# Side-chain changes in a minibinder against 40S ribosomal protein S12

The target is 40S ribosomal protein S12 from Pentapetalae.

Target sequence: MSGEDGGVAEISAPSPAPALGEPMDIMTALQLVLRKSLAHGGLSRGLHEGAKVIEKHAAQLCVLAEDCNQPDYIKLVKALCADHNVSLISVPSAKTLGEWAGLCKIDSEGKARKVVGCSCVVVKVQTTNI

Starting binder sequence: DDYFFYFSQLLIAMVKEKAEKKGEKVEEYDELQKEVKSFSKKQRREAANEFRRLMRTVRKKEALELLKQMKSIMKKVKENN

Structure prediction before any mutation:
Amino acid sequence: MSGEDGGVAEISAPSPAPALGEPMDIMTALQLVLRKSLAHGGLSRGLHEGAKVIEKHAAQLCVLAEDCNQPDYIKLVKALCADHNVSLISVPSAKTLGEWAGLCKIDSEGKARKVVGCSCVVVKVQTTNI
Amino acid sequence: DDYFFYFSQLLIAMVKEKAEKKGEKVEEYDELQKEVKSFSKKQRREAANEFRRLMRTVRKKEALELLKQMKSIMKKVKENN
């Protein structure tokens, strides 16, 4: 029954272990996918650019912000996703989406600063393995 | 490799959320996430290669359809190892 708690008196905190067997929720997974796609130059940012990527069959996933003030353009992108069979995820805030898409400065503590909101981010089909 | 892992987790979570809204059982999706997490580095690399090939050719990129194709890839990768 005793656990392996032999790590006594270490100064550094242990790395957060991923919870064994716990499922990853959709927003956490989305943030990680967006982070990886950003590193590969695989994100389209903006409603107009996203629509073009979807029309060219180059979209893997479309992410929309629910607080966008361009409802007609949002409706167009949603219709394009349906017509082109592209998965769509909604997030509640364009500011959060902009942060995840790299439209921000990161301070020395790792916090996002100067975030520019983004209403639409499209993950492009990965053509190279990185 | 890392992209395949994160995208697979996202894909499973998206389908799970749709199933929850319909009131369907969702325990199988938690098991699928665990199964992907258990892949060796070699298995993950093989799956990523197959998934990348799939993404270049498939026109249906809806979550449920992609999950079906991903399950097939996972089965093939397990059989080869």
């Amino acid at each position: 029954m005793s656990g392996e708690d032999g790590g006594v008196a270490e100064i550094s905190a242990p790395s957060p272990a991923p919870a064994l067997g716990e499922p990853m929720d959709i927003m956490t997974a989305l943030q990680l996918v967006l982070r990886k796609s950003l590193a590969h130059g695989g994100l389209s940012r903006g409603l107009h650019e996203g629509a073009k990527v979807i029309e060219k069959h180059a979209a893997q996933l479309c992410v929309l912000a629910e607080d966008c003030n361009q409802p007609d353009y949002i409706k167009l992108v949603k219709a394009l996703c349906a017509d082109h069979n592209v998965s769509l995820i909604s997030v509640p805030s364009a500011k959060t989406l902009g942060e995840w898409a790299g439209l921000c400065k990161i301070d020395s503590e790792g916090k996002a600063r100067k975030v520019v909101g983004c209403s639409c981010v499209v993950v492009k089909v990965q053509t190279t393995n990185i | 490799d890392d992209y395949f892992f994160y995208f697979s987790q996202l894909l499973i979570a998206m389908v799970k959320e749709k199933a929850e809204k319909k009131g369907e059982k969702v325990e199988e999706y938690d098991e699928l996430q665990k199964e992907v997490k258990s892949f060796s580095k070699k298995q993950r690399r093989e799956a990523a290669n197959e998934f990348r090939r799939l993404m270049r050719t498939v026109r249906k990129k809806e979550a449920l359809e992609l999950l079906k194709q991903m399950k097939s890839i996972m089965k093939k990768v397990k059989e080869n190892n």

All structures and binding effects described here are computed, and none has been checked by experiment.

## The first helix and its surroundings

Round 1 applies L10F+E62I to the starting design, the initial reference, and predicted affinity decreases sharply. In the reference, binder Leu10 rests against target Ala29, Leu30, Val33 and Ile89, while loop residue Glu62 touches target Asn85 and shares a backbone hydrogen bond with it. The variant has no reliable pose. Phenylalanine may crowd the hydrophobic patch, but the loop change could also be responsible.

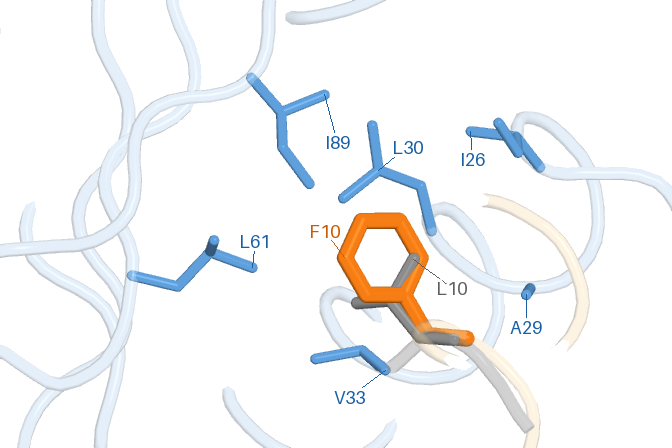
L10F is shown near target Ala29, Leu30, Val33 and Ile89, with the old side chain gray, the new one orange and target residues blue. Dashes in these pictures mark polar contacts in a single prediction; some don't hold up in repeat predictions, and the text doesn't count them.

In round 2, E17M+K34R is favored by the calculation and becomes the reference. Binder Glu17 only grazes target Ile26, whereas methionine packs against it, plausibly because a nonpolar chain suits isoleucine better than a carboxylate does. In the binder's second helix, Arg34 makes less contact with target Gly21 than lysine did. The contacts point to Met17, although the changes are not separated here.

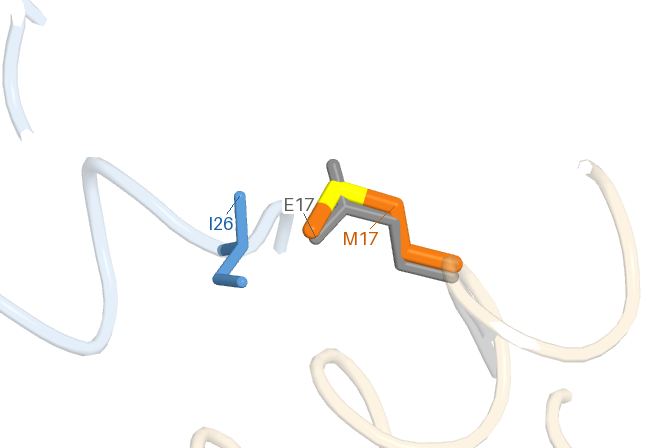
E17M is shown beside target Ile26.

With R56K in round 3, computed binding goes down, and arginine stays. Either side chain at this third-helix position only brushes target Gln126, so local contacts do not explain the result. Elsewhere, binder Lys61 loses a backbone hydrogen bond with target Ser87, suggesting an indirect effect.

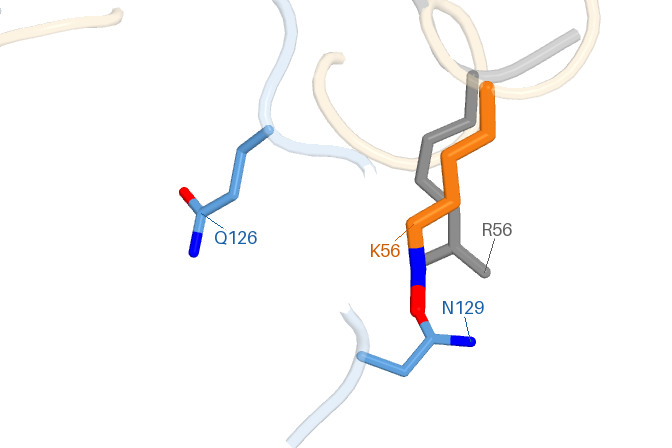
R56K is shown with target Gln126 and Asn129.

Round 4, Y6Q+D30I, is predicted to be strongly deleterious. In the reference, binder Tyr6 lies against target Leu32 and Val33, and Asp30 against target Pro23. The variant cannot be placed with confidence. Glutamine may cover the nonpolar pair poorly, but its effect cannot be distinguished from that of Ile30.

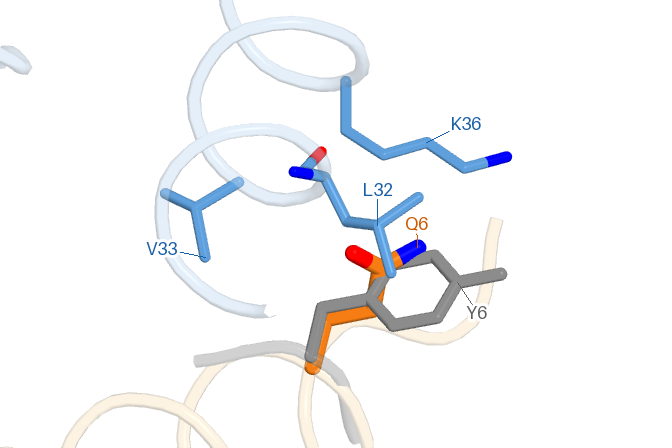
Y6Q is overlaid on the earlier pose near target Leu32, Val33 and Lys36.

Predicted affinity increases with F4H in round 5, and the change is carried forward. Binder Phe4 has no persistent target contact, and histidine only skims target Ile130, but the pose shifts. Binder Met55 gains a backbone hydrogen bond to target Ser87, and Arg59 meets target Cys81 and Ala82. Meanwhile, binder Tyr3 loses its Val33 contact and Gln60 hydrogen bond, and Leu10 leaves Ile89. The benefit may come from this repositioning more than from histidine's own contact.

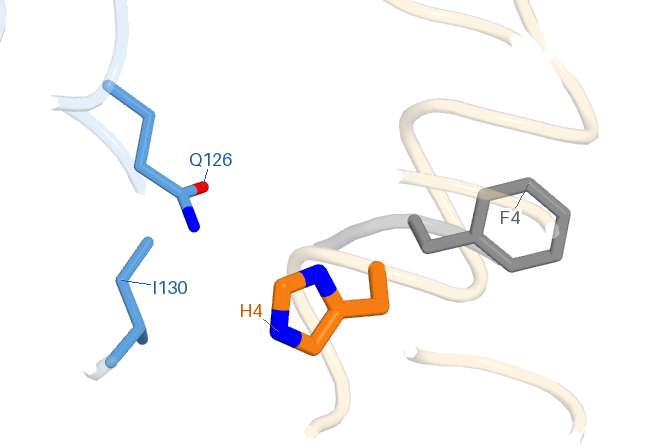
F4H is shown with target Gln126 and Ile130.

## The hydrophobic patch around target Val33

Round 6 introduces L10K, and predicted binding is greatly reduced. Binder Leu10 covers target Ala29, Leu30 and Val33, while the lysine variant has no dependable pose. This single change probably imposes the cost of burying a charge among nonpolar side chains.

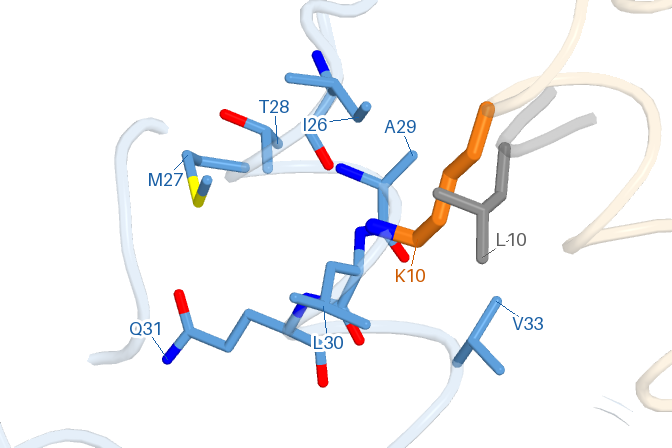
L10K is overlaid on the earlier pose near target Ala29, Leu30 and Val33.

Q9H+L10K, in round 7, is strongly disfavored by the calculation. Binder Gln9 sits against target Met24 in the reference, and the variant again lacks a credible pose. Lys10 alone has the same effect, so the round shows only that His9 does not compensate.

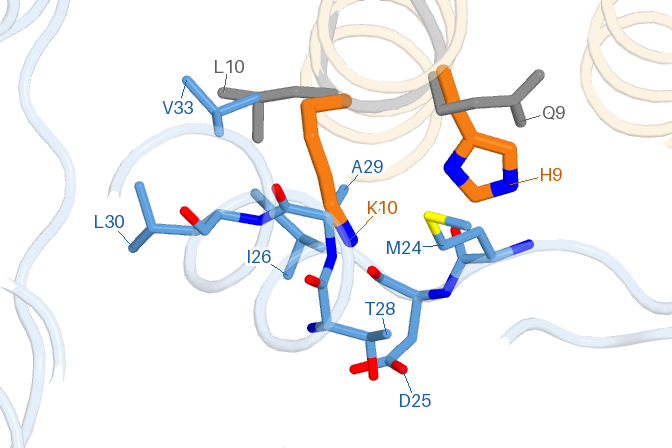
Q9H+L10K is overlaid on the earlier pose near target Met24, Ala29, Leu30 and Val33.

In round 8, Y6T+K60P is predicted to be beneficial and becomes the reference. At binder position 6, threonine keeps tyrosine's contact with target Leu32 but gives up Lys36. In the loop, proline drops lysine's contact with target Asn85. Binder Asp1 gains a backbone hydrogen bond to target Lys36, Tyr3 hydrogen-bonds to Ser37, and Phe7 reaches Val123, while the Met55 and Arg59 contacts gained in round 5 disappear. The smaller threonine may let the helix settle differently, or proline may stiffen the loop; neither is tested alone.

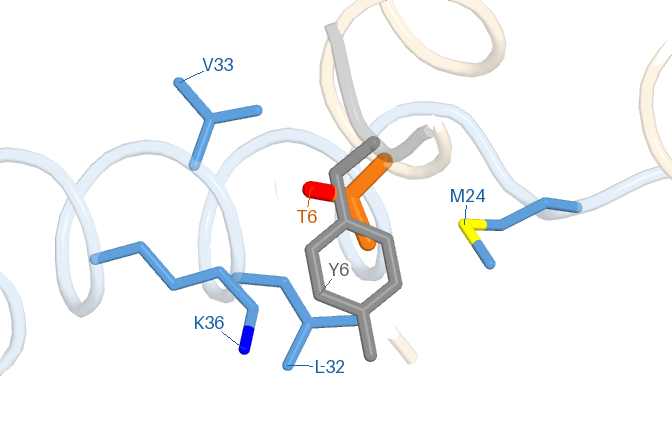
Y6T is shown with target Met24, Leu32, Val33 and Lys36.

Computed binding goes down steeply with F5M+A13L in round 9. Binder Phe5 has marginal contact with target Met24, and methionine has no stable contact. Binder Ala13 fits against target Ile26, but leucine meets Gln60 and Leu61 in a shifted pose. The binder loses the His4 hydrogen bond to the Ile130 backbone, along with Gln9 packing on Met24 and Asp30 on Pro23. Leucine may be too large for alanine's place.

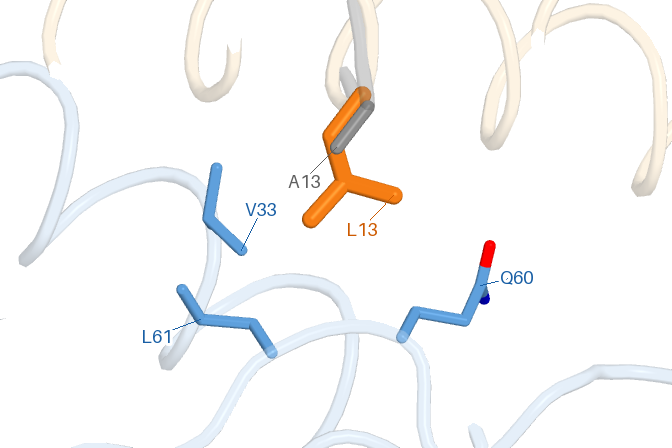
A13L is shown near target Val33, Gln60 and Leu61, with the old binder overlaid on the new pose.

For F7W+L10S in round 10, predicted affinity decreases substantially. Binder Phe7 spans target Val33, Gln60 and Val123 in the reference, beside Leu10, and the variant yields no trustworthy pose. Tryptophan adds bulk and serine removes hydrophobic surface, either of which could spoil the fit.

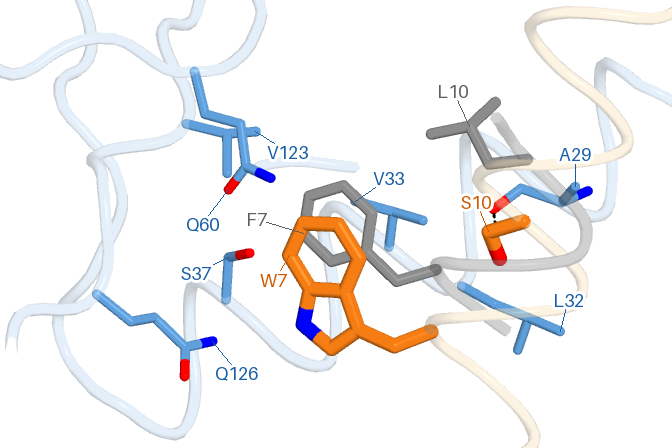
F7W+L10S is shown with target Ala29, Val33, Gln60 and Val123.

## The interface rim and target Ile26

Round 11 tests K16N+R45S, and predicted binding is much reduced. Binder Lys16 and Arg45 have only glancing contacts with target Pro23 and Ile130, respectively, yet the variant has no well-defined pose. These contacts do not explain the loss, although asparagine and serine may support the binder's helices less well.

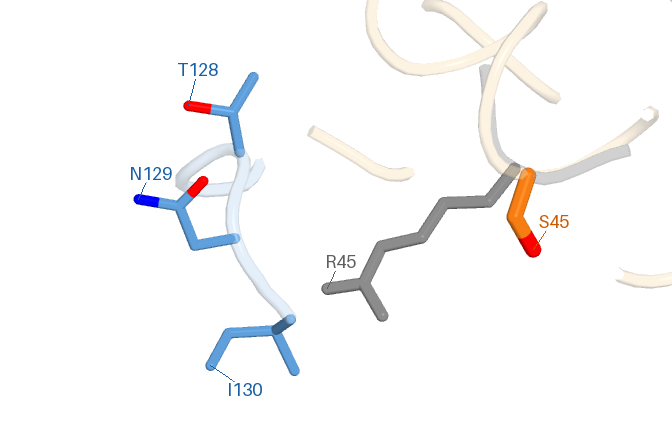
R45S is overlaid on the earlier pose near target Thr128, Asn129 and Ile130.

The calculation strongly disfavors A13R+R45H in round 12. The pose shifts, and binder position 13 trades target Ile26 for a salt bridge with Glu55, close to the like charge of Lys52. His45 lacks even arginine's faint contact with Ile130. The binder also loses the His4 hydrogen bond, Met14 packing on Ile26 and Arg34 packing on Gly21. Together with round 9, this suggests that larger residues at position 13 displace the binder, though both rounds include a second change.

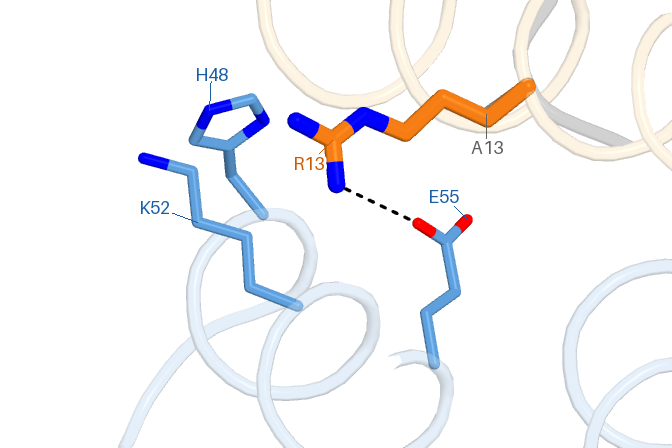
A13R is shown near target His48, Lys52 and Glu55, with the old binder overlaid on the new pose.

K16E+T57V, in round 13, is predicted to be highly deleterious. Binder Lys16 and Thr57 only graze target Pro23 and Asn85, and no reliable pose emerges for the variant. Both rounds that replace Lys16 fare poorly, but neither isolates it, and the contacts offer no clear cause.

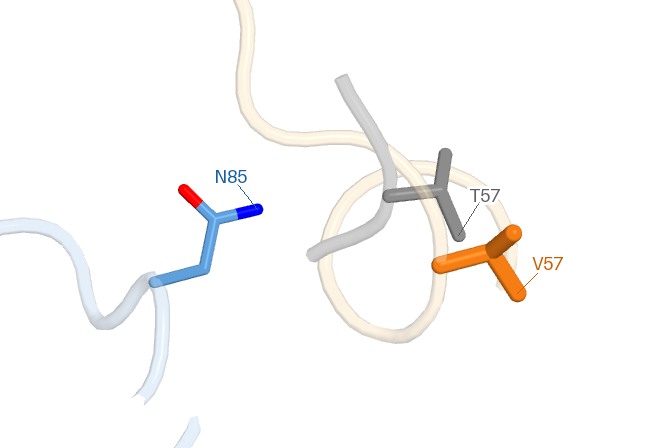
T57V is overlaid on the earlier pose beside target Asn85.

## Polar contacts at target Met24, Gln60 and Ser37

In round 14, Q33Y+R56N makes computed binding go down markedly. At binder position 33, tyrosine keeps the contact with target Pro23 but moves the hydrogen bond from the Met24 backbone to that of Glu22, which it also packs against. Binder Arg56 now hydrogen-bonds to target Gln60, lies against Gln60 and Val125, and bonds through its backbone to Asn85. Asparagine replaces these contacts with a hydrogen bond to Ser87, probably for lack of reach. Binder Thr6 gains Val33 and Lys36, but the His4 bond, the Phe7 contact with Val123 and the Arg34 contact with Gly21 are lost.

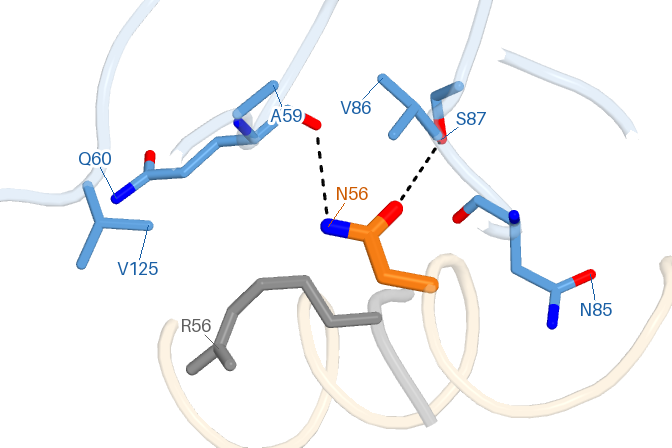
R56N is shown with target Gln60, Asn85, Ser87 and Val125.

Round 15 makes the reversion R34K, and predicted binding is essentially unchanged, so the reference stands. Binder Arg34 touches target Gly21, whereas lysine has no lasting contact. That contact appears dispensable, which supports Met17 as the source of the round 2 gain.

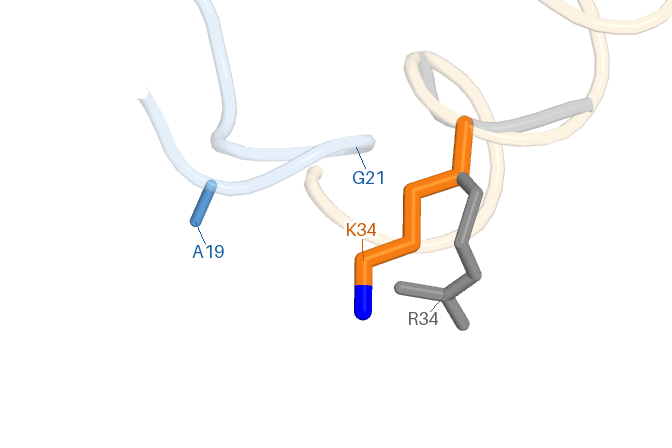
R34K is shown with target Ala19 and Gly21.

With D1E+R52N in round 16, predicted affinity decreases sharply. Binder Glu1 preserves the backbone hydrogen bond to target Lys36. Binder Arg52 packs against target Gln60 and bonds to it through its backbone, but the shorter asparagine scarcely reaches it, making R52N the likelier cause. Binder Tyr3 switches its hydrogen bond from Ser37 to Gln60 and Thr6 gains Lys36, while the His4 bond and the Phe7 contact with Val123 disappear.

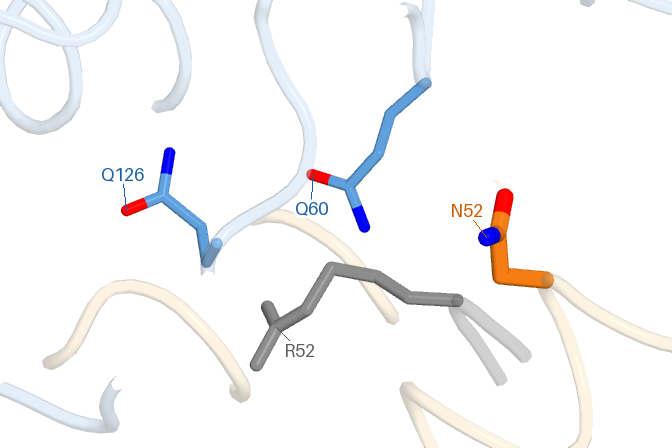
R52N is shown with target Gln60 and Gln126.

Round 17, Y3A+R53N, is heavily disfavored by the calculation. Binder Tyr3 rests on target Lys36 and Ser37 and hydrogen-bonds to Ser37 and Gln126, whereas alanine retains only a trace of contact with Lys36. Position 53 has no steady contact in either form, so losing the tyrosine ring and hydroxyl is the more probable cause. Binder Leu10 regains Ile89 and Arg56 bonds to the Ala59 backbone, but Phe7 leaves Val123, and Arg52 and Arg56 lose their hydrogen bonds to Gln60.

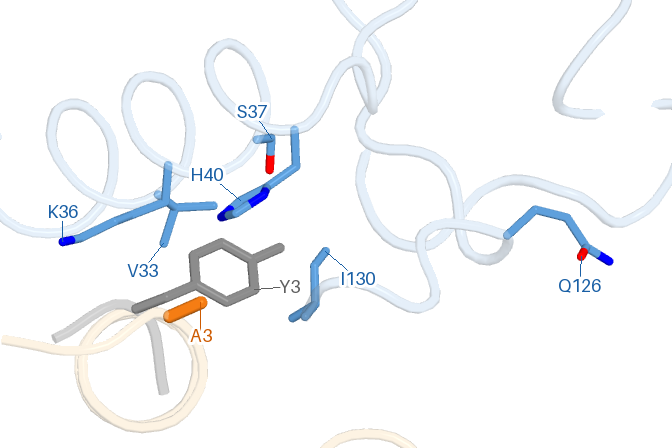
Y3A is shown with target Lys36, Ser37 and Gln126.

## The complete interface

The best design is the round 8 reference, carrying F4H+Y6T+E17M+K34R+K60P. Its modeled interface is confident, and its predicted binding is greatly improved over the start.

Final binder sequence: DDYHFTFSQLLIAMVKMKAEKKGEKVEEYDELQREVKSFSKKQRREAANEFRRLMRTVRPKEALELLKQMKSIMKKVKENN

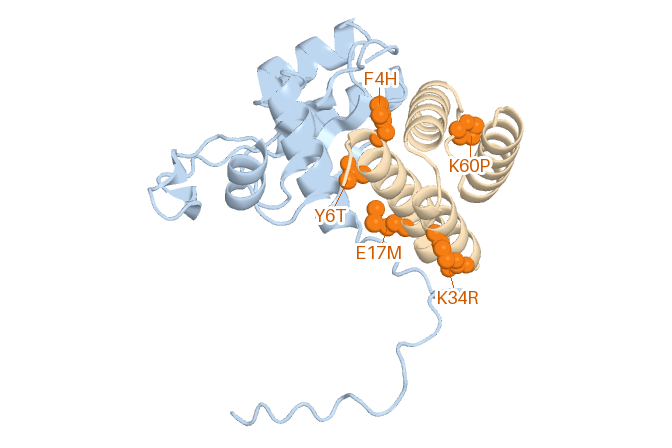
The final complex is shown with the target pale blue, the binder pale orange and side chains that differ from the start as orange spheres.

The predictions favor a nonpolar face on the binder's first helix: Leu10 against target Ala29, Leu30 and Val33, Phe7 against Val33 and Val123, and Ala13, Met14 and Met17 around Ile26. Threonine suffices at binder position 6, beside target Leu32.

Around this core, they favor side chains able to hydrogen-bond: binder Tyr3 to target Ser37 and Gln126, His4 to the Ile130 backbone, and Gln33 to the Met24 backbone. Long arginines at binder positions 52 and 56 suit target Gln60, and the following loop bonds to Asn85. Position 34 accepts either lysine or arginine.

The clearest change to avoid is lysine at binder position 10, and lysine is also disfavored at 56. On the weaker evidence of paired changes, the predictions also argue against other replacements of Leu10, bulk at position 13, replacing Lys16 or Arg45, and shortening Tyr3, Arg52 or Arg56.